User: The target is thioredoxin from Candidatus Pelagibacterales: MLIDFTDSDFETKVKNEEVSILQFSAAWCAPCKVLKPIMEKLSDEFKDKANFYYADIDEKAINSASAAAVRGVPTVVVYKKGLEVARKVGGLPEQQMRDFLKENL

The starting design is an 88-residue minibinder: GSEEEREAFELITAFYSEVAMPAVRRLLELRRQGKPKKEIRKRIHAEARRAFEALARRYRALPREEKERLMDEAVDEFMEGMLKLYLQ

Predicted structure:
Amino acid sequence: MLIDFTDSDFETKVKNEEVSILQFSAAWCAPCKVLKPIMEKLSDEFKDKANFYYADIDEKAINSASAAAVRGVPTVVVYKKGLEVARKVGGLPEQQMRDFLKENL
Amino acid sequence: GSEEEREAFELITAFYSEVAMPAVRRLLELRRQGKPKKEIRKRIHAEARRAFEALARRYRALPREEKERLMDEAVDEFMEGMLKLYLQ
Repeated sequence: MLIDFTDSDFETKVKNEEVSILQFSAAWCAPCKVLKPIMEKLSDEFKDKANFYYADIDEKAINSASAAAVRGVPTVVVYKKGLEVARKVGGLPEQQMRDFLKENL
Repeated sequence: GSEEEREAFELITAFYSEVAMPAVRRLLELRRQGKPKKEIRKRIHAEARRAFEALARRYRALPREEKERLMDEAVDEFMEGMLKLYLQ
């Protein structure tokens, strides 16, 4: 399940989690809509390894997107204890996204 | 071919990762300045198309007509989504 992310969740959740996966996206972003169901599927596949979040850069995740220097959407960022360890800019096909996550979980 | 498919995917990705966010931010600034909605639509549309064309020059395997088709589809889809959210 992708958890709807708000900026306060970074301090209260992401900083304390072993692995957090944030999909930074926007409602006007067509590739984000393609990626979202892929990330929902992967969130179930890796539910015991990471918490997955959907972070709308125009809504409740404005500050977190700025802090992460998100310049484009979609951008998937992997955090460990609130520290960025990897990112992918742009969408990926499901298998490539799975491989990216496996390499960083 | 598969090289054309890969470049089409990368070009669309680049549009949303390099052009779309700045275009949205500029739209919002023009709106704050009180510009008419029709003027904002026209200016952002032209800007997005020009920026797409500049990006497309990086992609040598794509034929010109395919780049133009991708531009029409991507820019129109982006504009429709943006207008629905910000320039109703």

Where do they meet?

Reply: The site consists mostly of target loops, around W28, I57 to E59, V70 to P74 and G90 to P93, along with helical A30, P31 and K33 and strand residue V89. The binder covers it with helices 1 and 3, and several of its side chains surround the target's W28. All structures and effects here come from computed models and interface scores, not from experiments.

User: What happens if the binder gets M to S at position 21 and F to Y at position 78?

Reply: M21, in helix 1, lies against the target's W28, I57 and V70 to V73, while F78, in helix 3, touches W28. The mutant ranks far lower than the starting design, which stays the reference. It has no reliable placement. Serine probably leaves a hydrophobic space unfilled, though the tyrosine hydroxyl could also contribute.

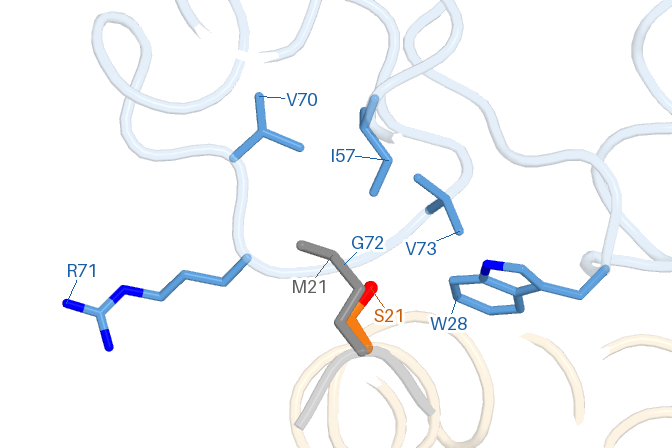
M to S at position 21 near target W28, I57 and V70 to V73, with the old side chain gray, the new one orange and target residues blue. The close-ups each come from a single predicted structure, whose polar contacts are dashed; the description keeps to bonds found in a majority of the models.

User: How about Y to F at position 16 with M to F at position 21?

Reply: Y16, in helix 1, contacts the target's W28, C29 and P31 and forms a backbone-to-backbone hydrogen bond with V73. M21 spans the patch just described. Predicted affinity is lower, and the docking is uncertain. A rigid ring may fit poorly where flexible methionine sits, but the replacements are not tested separately.

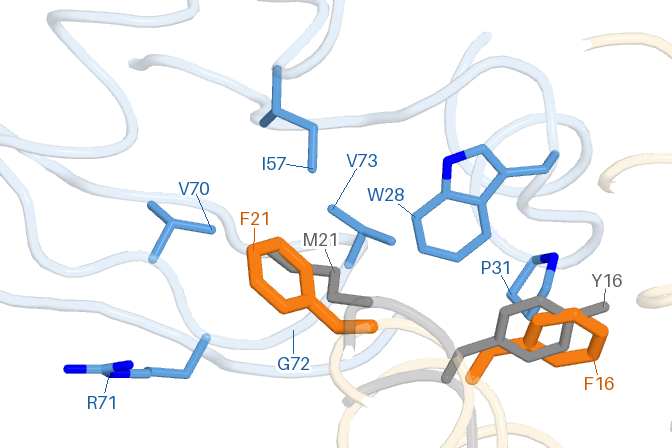
Y to F at position 16 and M to F at position 21, with target W28, P31, I57 and V70 to V73.

User: And Y to T at position 16 alone?

Reply: This removes the ring lying against the target's W28, C29 and P31. The mutant is far inferior by the score, with no dependable binding geometry. Short, branched threonine probably cannot cover that surface.

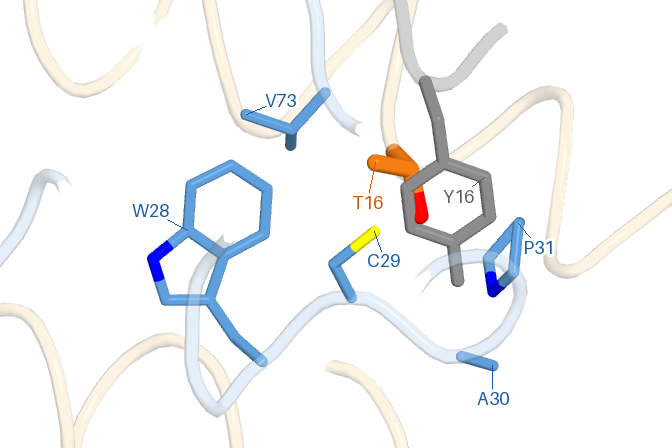
Y to T at position 16, beside target W28 to P31 and V73.

User: What about Y to N at position 16 with A to V at position 20?

Reply: Besides the same ring, this changes A20, whose methyl group meets the target's W28 from helix 1. Predicted affinity is much lower, and the model settles on no clear arrangement. Losing the ring is a plausible cause, and valine may also crowd the tryptophan.

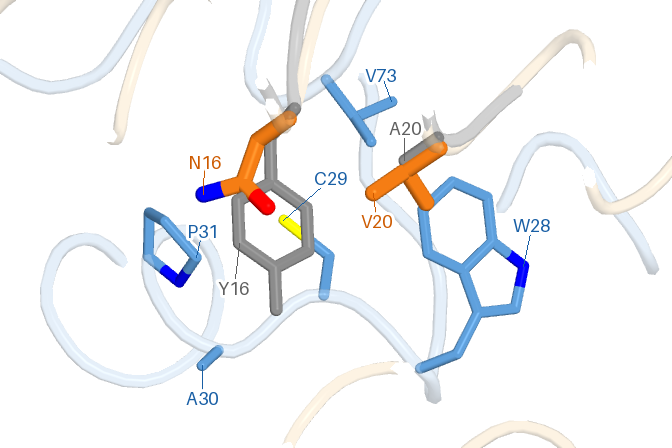
Y to N at position 16 and A to V at position 20, laid onto the reference pose near target W28 to P31 and V73.

User: What does Y to F at position 16 do alongside S to T at position 17?

Reply: Y16 has the contacts already described, while S17 only grazes the target's R71, G72, V73 and V89. The mutant ranks higher and becomes the reference. F16 keeps the tyrosine's contacts, including the backbone bond, and adds target A30. T17 rests against target V89, perhaps through its extra methyl group.

Elsewhere, binder I12 gains target P31, and binder E77 forms a salt bridge with target K33. Binder L85 shifts from target A27 and W28 to D58, and binder Y86 loses W28. Neither replacement can take sole credit, but position 16 evidently can do without its hydroxyl.

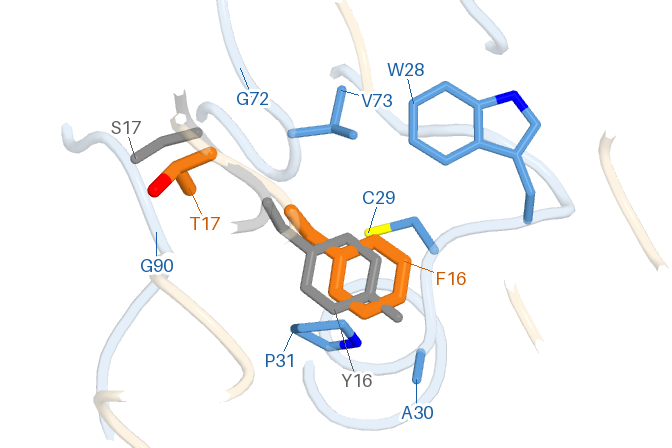
Y to F at position 16 and S to T at position 17, with target W28 to P31, G72, V73 and G90.

User: What about T to N at position 13?

Reply: T13, in helix 1, touches the target's G90. The mutant is superior by the score, so N13 is carried forward. It keeps G90, reaches target P31 and hydrogen bonds to the backbone of target G91. Glycines leave the backbone accessible, which likely suits the asparagine amide.

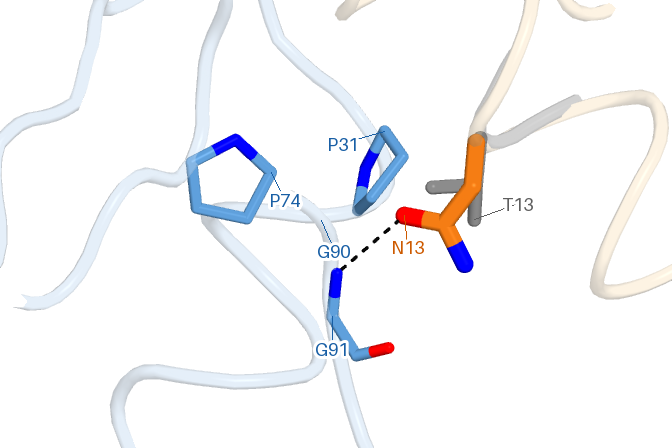
T to N at position 13, near target P31, P74, G90 and G91.

User: And F to I at position 78?

Reply: F78 sets its ring against the target's W28. With isoleucine, predicted affinity is far lower, and the binder's position becomes uncertain. Hydrophobicity alone seems insufficient, so the ring's shape and reach probably matter.

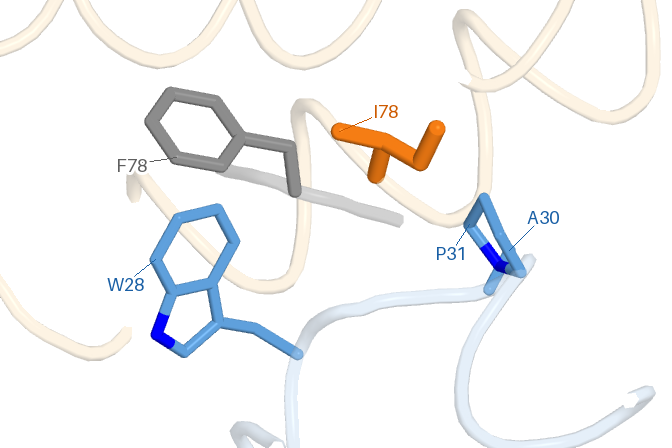
F to I at position 78, beside target W28, A30 and P31.

User: How does N to V at position 13 fare?

Reply: N13 touches the target's P31 and G90 and bonds to the G91 backbone. This mutant ranks much lower. Valine retains P31 and G90 but cannot make the hydrogen bond, and binder F9 loses target G91 too. Together with the threonine comparison, this suggests that a well-placed polar group matters here.

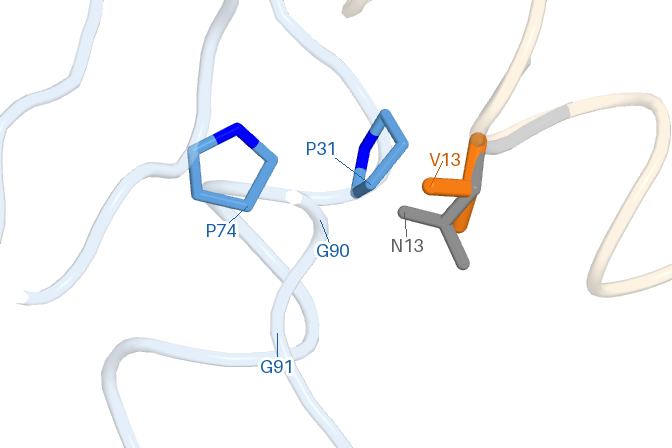
N to V at position 13, near target P31, P74, G90 and G91.

User: What about T to Y at position 17?

Reply: T17 sits against V89 on the target's strand. By the score the mutant is greatly inferior, and no trustworthy complex emerges. A space that accepts serine or threonine is probably too tight for tyrosine.

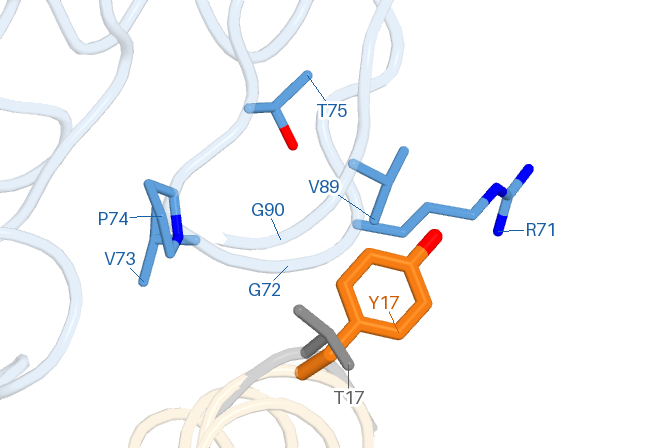
T to Y at position 17, with target R71 to T75, V89 and G90.

User: And E to M at position 77?

Reply: E77, in helix 3, touches the target's A30 and pairs with its K33. Predicted affinity is lower. Methionine keeps the A30 contact but has no charge, so the lost salt bridge is the likely cost.

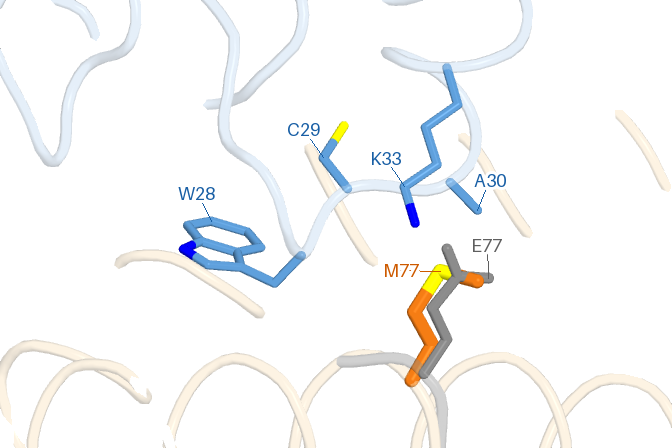
E to M at position 77, near target W28 to A30 and K33.

User: What happens with L to K at position 85?

Reply: L85, in helix 3, leans on the target's D58. The mutant ranks about level with the reference, which keeps its leucine. Lysine maintains that contact and adds a salt bridge to target E59. Exposed charge pairs often gain little over contact with water, which may explain the tie.

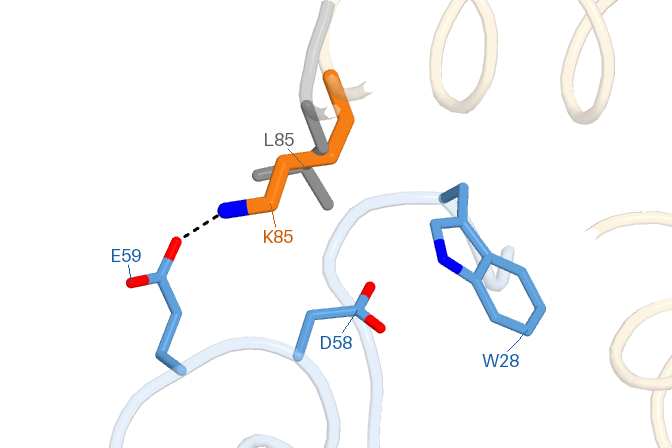
L to K at position 85, near target W28, D58 and E59.

User: How about A to R at position 20?

Reply: A20 lies against the target's W28. The mutant ranks far lower and cannot be placed with confidence. Long, charged arginine probably finds no room beside the tryptophan.

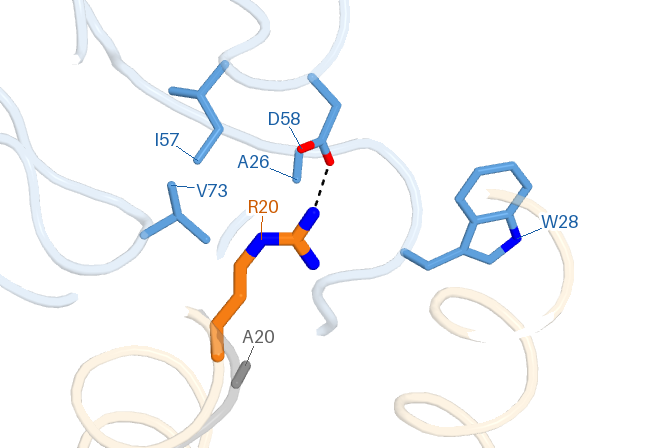
A to R at position 20, with target A26, W28, I57, D58 and V73.

User: And I to L at position 12?

Reply: I12, in helix 1, contacts the target's P31. Predicted affinity is much lower, with no well-defined docking. The contacts do not explain so large an effect from simply moving a branch in the side chain.

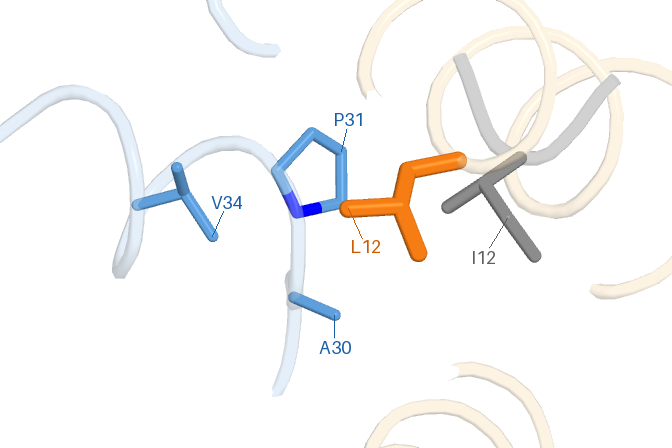
I to L at position 12, near target A30, P31 and V34.

User: What does M to L at position 82 do?

Reply: M82, in helix 3, just brushes the target's W28. The mutant is superior by the score and takes over as the reference. L82 makes fuller contact with W28, suggesting that its compact, branched shape fits the tryptophan more closely.

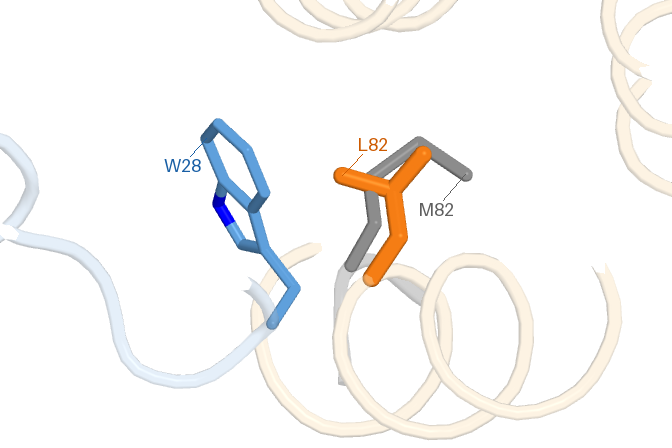
M to L at position 82, beside target W28.

User: What about F to L at position 9 with Y to A at position 86?

Reply: In the reference, F9 of helix 1 covers the target's G91, L92 and P93, while Y86 of helix 3 touches and hydrogen bonds to its D58. The mutant is far inferior by the score, and its orientation on the target is unresolved. Both ends of the interface lose a ring, and alanine cannot make that bond, so either replacement could be responsible.

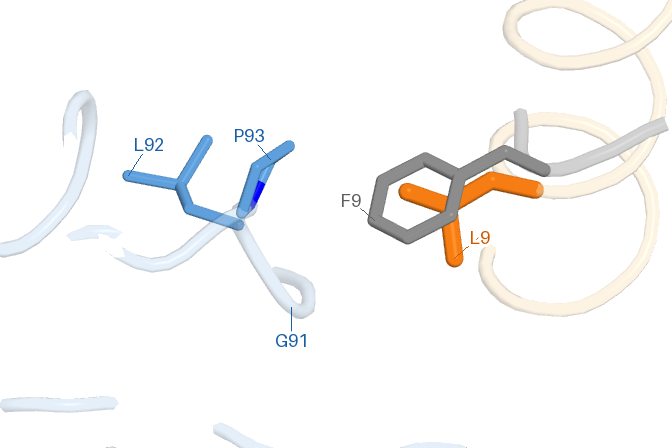
F to L at position 9, with the mutant laid onto the reference pose near target G91, L92 and P93.

User: And E to K at position 77 with Y to R at position 86?

Reply: E77 meets the target's A30 and K33, and Y86 bonds to its D58. The mutant ranks lower. K77 has no lasting target contact, while R86 stays against D58 and forms a salt bridge with it. Losing the K33 pairing may outweigh that new bridge, consistent with the methionine result, but the effect of arginine alone is unknown.

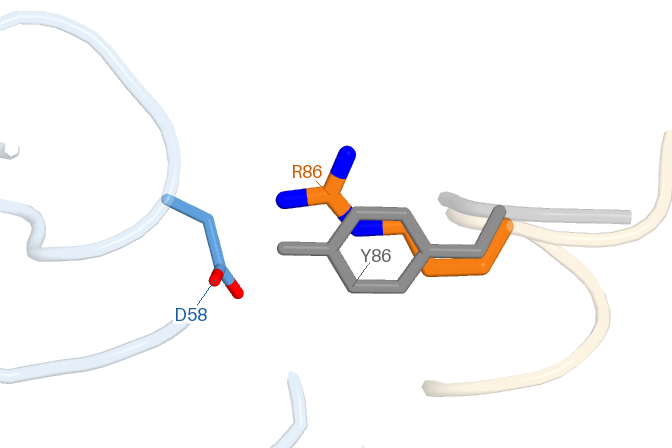
Y to R at position 86, beside target D58.

User: Which design is best overall?

Reply: It combines T to N at position 13, Y to F at position 16, S to T at position 17 and M to L at position 82. It ranks far higher than the start, with a confidently predicted interface.

Its sequence is: GSEEEREAFELINAFFTEVAMPAVRRLLELRRQGKPKKEIRKRIHAEARRAFEALARRYRALPREEKERLMDEAVDEFMEGLLKLYLQ

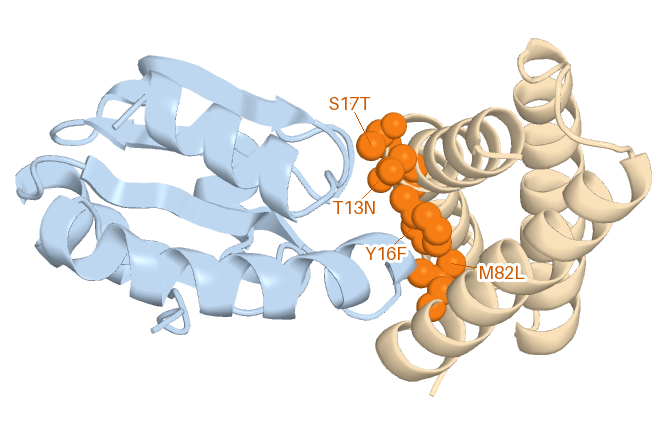
The final complex, with the target pale blue, the binder pale orange and side chains that differ from the start as orange spheres.

User: What does this target want from a binder?

Reply: The predictions favor a close hydrophobic enclosure of the target's W28: aromatic rings at binder positions 16 and 78, a small residue at 20, leucine at 82, and the retained M21 and V24. Along helix 1, they favor isoleucine at 12 against target P31, asparagine at 13 bonding to the target's G91 backbone, and a compact residue such as threonine at 17 beside target V89. On helix 3, glutamate at 77 suits the target's K33, while position 85 accepts leucine or lysine.

Binder F9, over the target's G91 to P93, and Y86, at its D58, seem worth keeping, although they, like M21, are only changed in paired replacements. The predictions argue against bulk at 17 or 20, losing the ring at 16 or 78, valine at 13, leucine at 12, and removing or reversing the charge at 77.